Biochemist: The target is putative glutaredoxin.1 from Actinomycetes: MTKPLPASDEVVLYWRPGCPFCIKLRTQLRFSRLRYTEVNIWKSPDAAAYVRSVADGNETVPTVNVAGHPLVNPSRQELLAAVREHAPQALR

The starting binder is this nanobody, numbered sequentially along its chain: EVQLVESGGGLVQPGRSLTLSCAASGFTSRIWFGGWYRQAPGKQRELVAAIVDDETNYADSVKGRFTISRDNAKNSIYLQMNSLRPEDTALYYCAAGRLDALGPYWGQGTQVTVSS

Modelled complex:
């Protein structure tokens, strides 16, 4: 059984092209020390299904998975707080 | 055709100020995203200031010294650079986009050199 990787592999931002809220959050995160992975849900049916599973059946983006804790359309502050609690190694 | 043109760069002494301008000709609607990037020789390009919707953000290295602003009547974004330091020496690029055409569109760059 492989031990889960540290928090940086557990912070995943789900986005789609043309989403203004996605642009806003991604820009804010460029000024943060957060390490994370971005997934375009239009190019991944599995990612779109995941988002629907945590956003009441909708493909609401941006959605962020923080070490198994989903956040739907979070503010920068909400996202960073969840990272500090559940995935602090993703902050540099 | 959309064209971004930077101006206002130059050679200045440490502690002085410069205002960079970026005119986004050909925009038919409001600038929704604006950003200033810089690249010093041998370094990676860095986003130093951005305005998205009405929220501004700054890199730690320039926070308190640089101010980004937007004038949609003139289709322009600006970077006020105060208390300039030698490490601010770089080629500065603007980028901008509209809500219906997020781009971003890029300018050619304007050189800022801070030296005694």

Structural biologist: The structures and outcomes we discuss are computed predictions, plausible but unverified by measurement.

Biochemist: For the first trial, how do you rate Val52Ser/Tyr58Ala as a change to the binder?

Structural biologist: Very harmful, by prediction. Val52, in the binder's CDR2 loop, rests against the target's helical residues Lys24 and Thr27, while Tyr58 only grazes target Phe31. With both edited, the binder cannot be placed reliably. Losing valine's nonpolar surface is a plausible cause, though the edits are not separated. The starting design remains the template, the best so far, on which each trial builds.

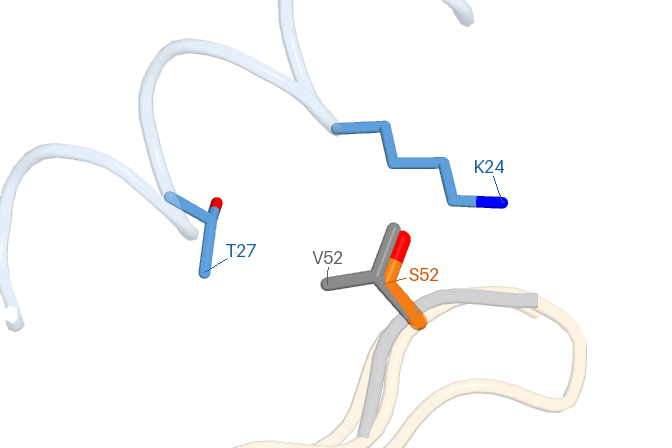
Val52Ser overlaid on the template's pose, with the old side chain gray, the new one orange, and target Lys24 and Thr27 blue. The close-ups each come from a single predicted structure, whose polar contacts are dashed; the text counts only contacts that most of the models share.

Biochemist: Does Trp32Met reduce binding to the target?

Structural biologist: Yes, predicted binding drops. Trp32, in CDR1, lies against target Pro20 and Ile23, and with methionine the binding mode becomes uncertain. A flexible chain may cover that nonpolar patch less well than a flat aromatic ring. The template keeps tryptophan.

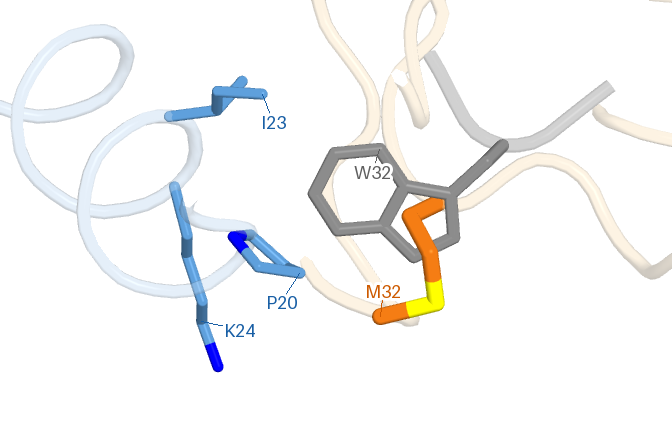
Trp32Met with target Pro20, Ile23 and Lys24.

Biochemist: Does binding survive Ile31Leu/Gly103Glu intact?

Structural biologist: No, it is predicted to weaken greatly, and neither edit is kept. Ile31 in CDR1 and Gly103 in CDR3 have no consistent contact with the target, and the variant yields no dependable complex, so contacts don't explain this. Glycine permits backbone shapes that glutamate resists, so a change in loop shape is one possibility.

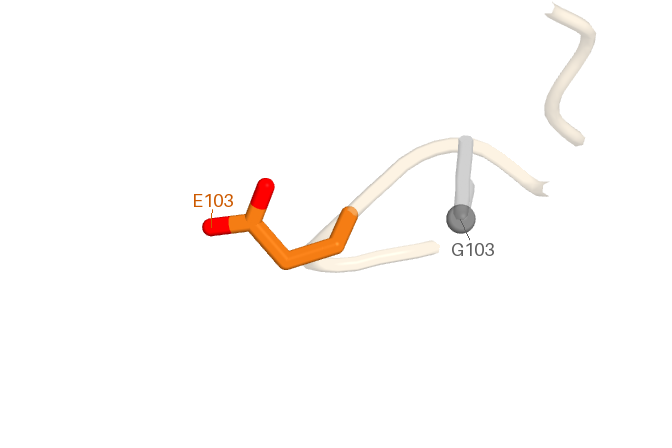
Gly103Glu, with no target residue near enough to draw.

Biochemist: Does Val52Thr/Leu102Ser improve recognition of the target?

Structural biologist: No, modelled recognition is far worse. In the template, Val52 meets target Lys24 and Thr27, and Leu102 in CDR3 meets target Gly18 in a loop. The variant finds no convincing position. Threonine is about valine's size, so added polarity may be the trouble, but the loss of leucine could matter as much. Both edits are dropped.

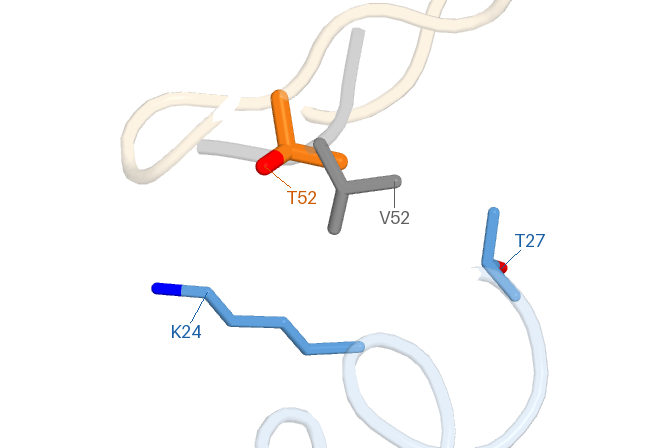
Val52Thr overlaid on the template's pose, with target Lys24 and Thr27.

Biochemist: Tell me whether binding rises after Trp32Phe/Asn57Tyr.

Structural biologist: No, predicted binding stays about flat. Phe32 keeps tryptophan's contacts with target Pro20 and Ile23. In CDR2, Asn57 touches only target Phe31, whereas tyrosine also reaches Thr27 and Gln28 and hydrogen-bonds to the latter. Meanwhile, binder Glu55 loses its hydrogen bond to Gln28 and its salt bridge to target Arg76. Gains and losses may cancel, and the template stands.

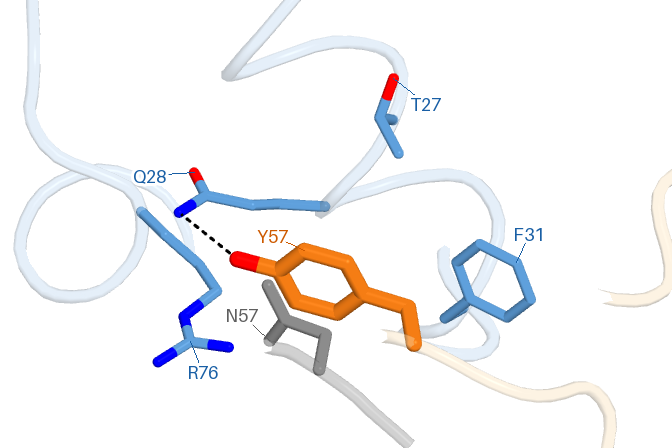
Asn57Tyr with target Thr27, Gln28, Phe31 and Arg76.

Biochemist: Does the Val52Leu variant bind less or more avidly than the template?

Structural biologist: Much less avidly, the prediction says. Valine's fit against target Lys24 and Thr27 gives way to a complex too uncertain to interpret. Leucine is also nonpolar, but it is longer and branches farther from the backbone, which suggests that shape matters beside this helix. Valine stays.

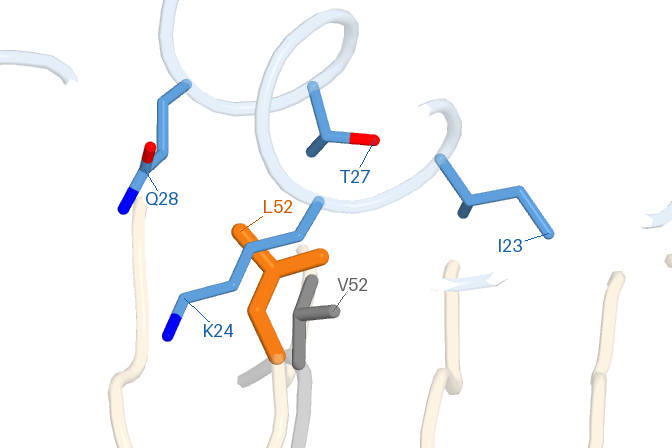
Val52Leu with target Ile23, Lys24, Thr27 and Gln28.

Biochemist: How do you rate Glu55Leu?

Structural biologist: It is expected to be very harmful. Glu55, in CDR2, leans on target Gln28, hydrogen-bonds to it and pairs its negative charge with target Arg76. Leucine can make neither polar interaction, which may be why the variant has no well-defined placement. The edit is set aside.

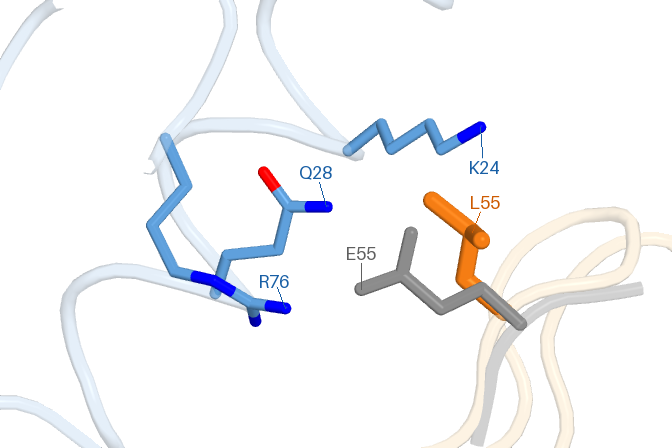
Glu55Leu overlaid on the template's pose, with target Lys24, Gln28 and Arg76.

Biochemist: Does Leu99Ile reduce binding?

Structural biologist: No, computed binding holds at about the same level. Either residue at this CDR3 position sits against target Pro20, so the proline ring seems to accept a nonpolar partner with either branching pattern. With no clear gain, the template retains leucine.

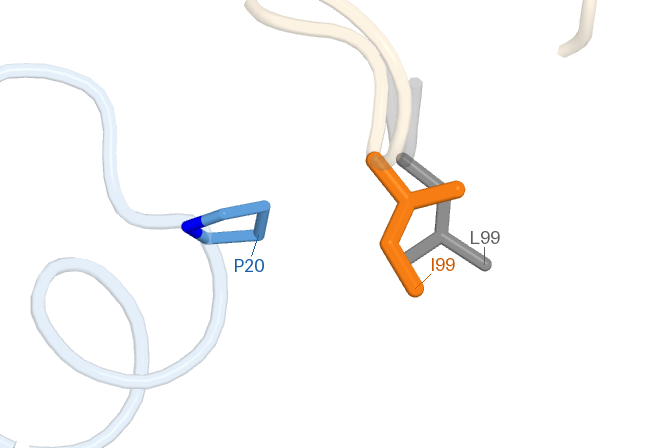
Leu99Ile with target Pro20, the old binder overlaid on the new pose.

Biochemist: Does binding come through Glu55Thr intact?

Structural biologist: No, it weakens sharply in the prediction. Glutamate reaches target Gln28 and Arg76, while the threonine variant gives no trustworthy arrangement. Threonine can hydrogen-bond, but it is short and uncharged. Taken with leucine, this suggests that reach, negative charge or both matter here. Glu55 stays.

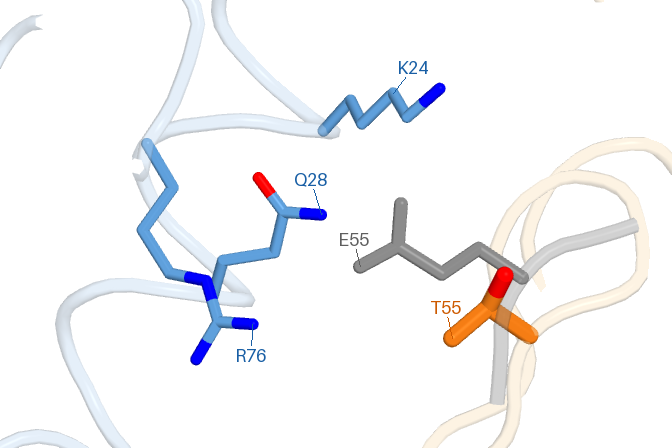
Glu55Thr with target Lys24, Gln28 and Arg76.

Biochemist: Does Gly97His confer better recognition of the target?

Structural biologist: Yes, predicted recognition improves. Gly97, in CDR3, makes no lasting target contact, whereas histidine lays its ring against target Ile23. The binder's CDR1 adjusts too: Trp32 leaves Ile23 and gains a hydrogen bond to the backbone of target Pro20, and Phe33 now touches target Thr27. The ring probably fills vacant space beside the helix. This variant becomes the template.

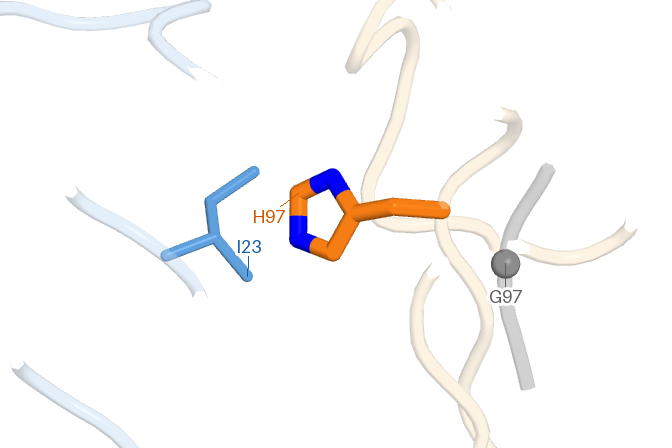
Gly97His with target Ile23.

Biochemist: Does binding rise after Trp32Phe/Asn57Leu?

Structural biologist: Yes, it is predicted to rise. In this template, Asn57 touches target Phe31 and hydrogen-bonds to Arg76. Leucine gives up that bond but spreads across target Thr27, Gln28 and Phe31. Phe32 loses tryptophan's hydrogen bond, stays on target Pro20 and trades Lys24 for Ile23. Elsewhere, the binder's framework Leu47 gains target Arg30, and Glu55 stops packing against Gln28. Broader nonpolar coverage of the helix may explain the gain, though neither edit is tested alone. Both enter the template.

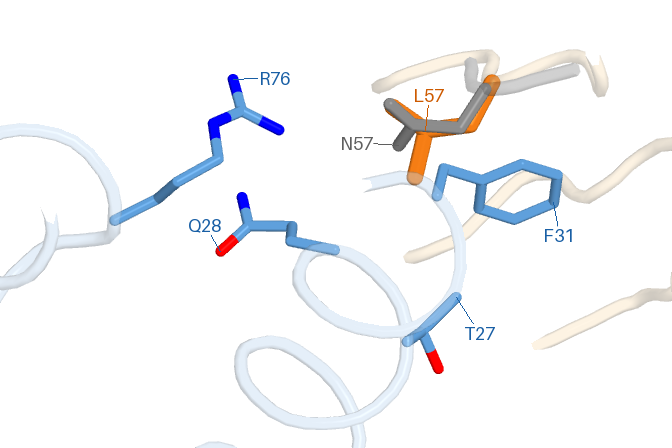
Asn57Leu with target Thr27, Gln28, Phe31 and Arg76.

Biochemist: Does the Phe32Trp/Asp100Phe variant bind less or more avidly than that template?

Structural biologist: More avidly, as modelled. Tryptophan keeps phenylalanine's contacts with target Pro20 and Ile23, and its ring NH allows the hydrogen bond to Pro20's backbone again. In CDR3, Asp100 only skims target Gly18, whereas Phe100 settles against Pro20. Aromatic rings generally pair well with proline, so either edit could contribute. Both are carried into the new template.

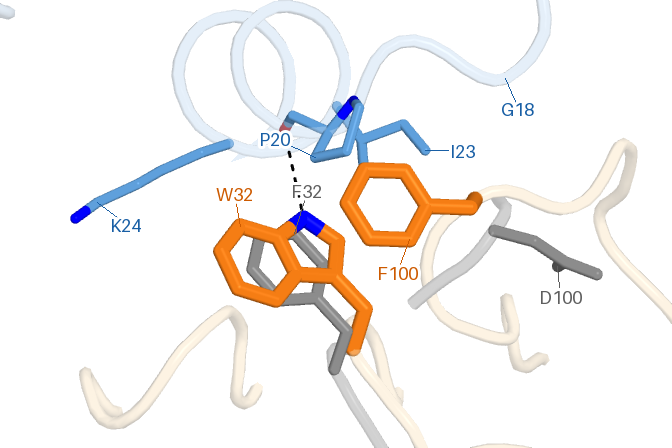
Phe32Trp/Asp100Phe with target Gly18, Pro20, Ile23 and Lys24.

Biochemist: How would you rate Val52Ala?

Structural biologist: Strongly harmful to predicted binding. Val52 by now nestles among target Ile23, Lys24 and Thr27, and with alanine the model cannot settle on a complex. Alanine presumably leaves a gap where leucine is too long, so the template keeps valine.

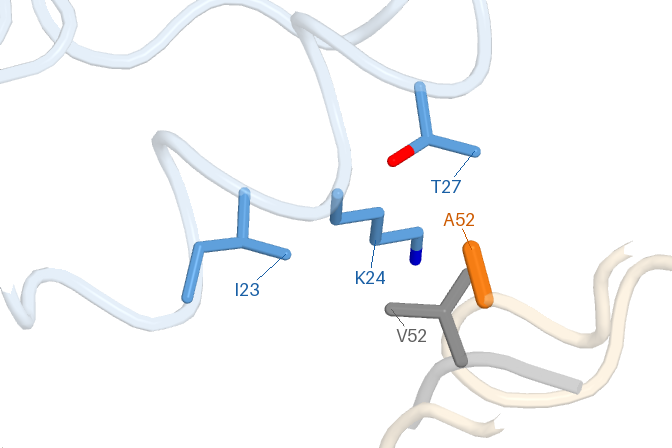
Val52Ala with target Ile23, Lys24 and Thr27.

Biochemist: Does Trp32Met/Phe33Met reduce binding?

Structural biologist: Yes, computed binding is lower. The methionines keep the rings' target partners: Pro20 and Ile23 for position 32, and Ile23 and Thr27 for position 33. However, the hydrogen bond to Pro20's backbone disappears, and binder Val52 loses touch with Ile23 and Thr27. The rigid rings may help seat their neighbours as well as touching the target. Neither edit is kept.

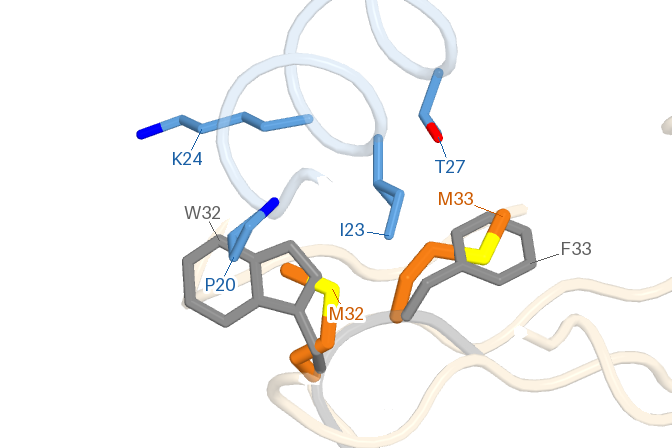
Trp32Met/Phe33Met with target Pro20, Ile23, Lys24 and Thr27.

Biochemist: Does binding survive Leu57Trp intact?

Structural biologist: No, it is expected to weaken severely. Leucine lies along target Thr27, Gln28 and Phe31, while the tryptophan variant has no credible docking position. Tyrosine is tolerated here in an earlier paired edit, so I suspect the bulk of the double ring more than aromatic character. Leu57 remains.

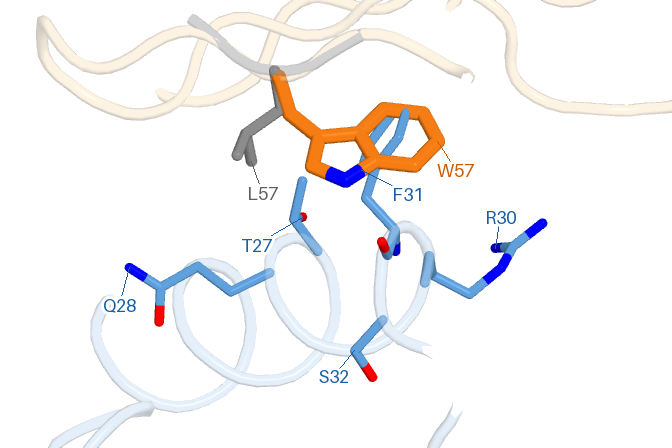
Leu57Trp overlaid on the template's pose, with target Thr27, Gln28, Arg30, Phe31 and Ser32.

Biochemist: Does Ile31Leu/Leu102Arg improve recognition?

Structural biologist: No, predicted recognition worsens greatly. Position 31 has no regular target partner with either residue. Leu102 touches target Pro17 in this template, but arginine holds no stable contact, and binder Val52 also loses target Ile23. A charged side chain may suit this loop poorly. Still, Ile31Leu appears in both this trial and another much weaker variant, so it cannot be cleared. The template is unchanged.

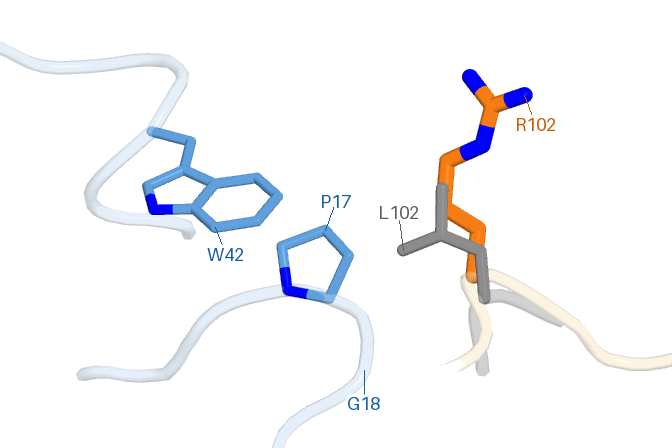
Leu102Arg with target Pro17, Gly18 and Trp42.

Biochemist: Tell me whether binding rises after Trp32Phe/Leu57Asn.

Structural biologist: No, it falls steeply in the prediction. Phe32 stays on target Pro20 and Ile23 but lacks the backbone hydrogen bond. Asn57 keeps target Phe31 and bonds to Arg76, yet gives up Thr27 and Gln28, while binder Val52 loses Ile23. Since Trp32Phe also features in a neutral trial and an improved one, losing leucine is the likelier cause, though it is not isolated. Both edits are dropped.

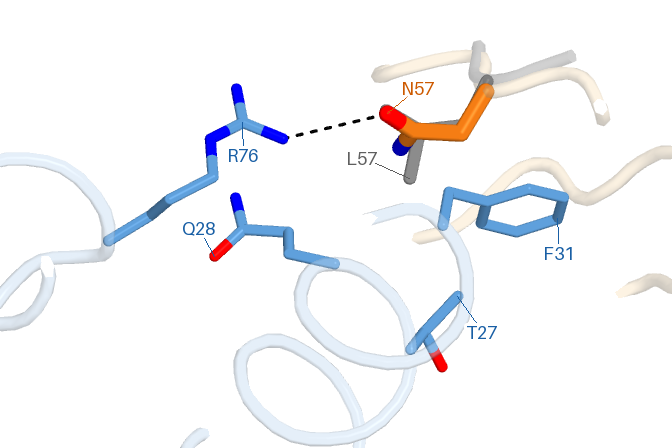
Leu57Asn with target Thr27, Gln28, Phe31 and Arg76.

Biochemist: Which design ranks highest overall?

Structural biologist: The template carrying Asn57Leu/Gly97His/Asp100Phe, with tryptophan back at position 32. It is predicted to bind far better than the start, and its interface is modelled with confidence.

Its sequence is: EVQLVESGGGLVQPGRSLTLSCAASGFTSRIWFGGWYRQAPGKQRELVAAIVDDETLYADSVKGRFTISRDNAKNSIYLQMNSLRPEDTALYYCAAHRLFALGPYWGQGTQVTVSS

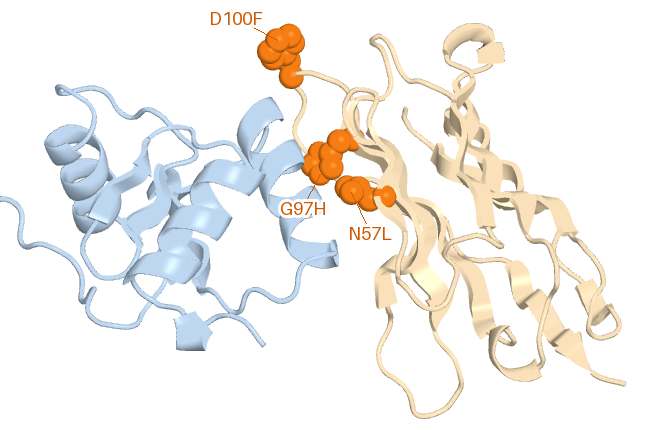
The whole final complex, with the target pale blue, the binder pale orange and the side chains that differ from the start as orange spheres.

Biochemist: What does this target want from a binder?

Structural biologist: The predictions favor close, largely nonpolar coverage of the target's helical surface from Pro20 to Phe31. Around Pro20 and Ile23 they favor rings: binder Trp32, with its hydrogen bond to the target backbone, along with Phe33, His97 and Phe100. Position 99 accepts leucine or isoleucine, and Leu102 covers the adjoining target loop at Pro17.

Farther along, they favor a compact valine at binder position 52 and a medium-sized leucine at 57, with binder Leu47 and Ala50 also meeting target Phe31. Acidic binder residues supply polar contacts in the best design: Glu55 hydrogen-bonds to target Gln28, and Asp53, which no trial varies, forms a salt bridge with target Lys24.

They disfavor shrinking or lengthening Val52, replacing Glu55 with leucine or threonine, methionine at 32 and tryptophan at 57. On the less certain evidence of paired edits, they also argue against polar residues at 52 or 102, asparagine at 57, and disturbing Ile31 or Gly103, even though those two have no steady contact with the target.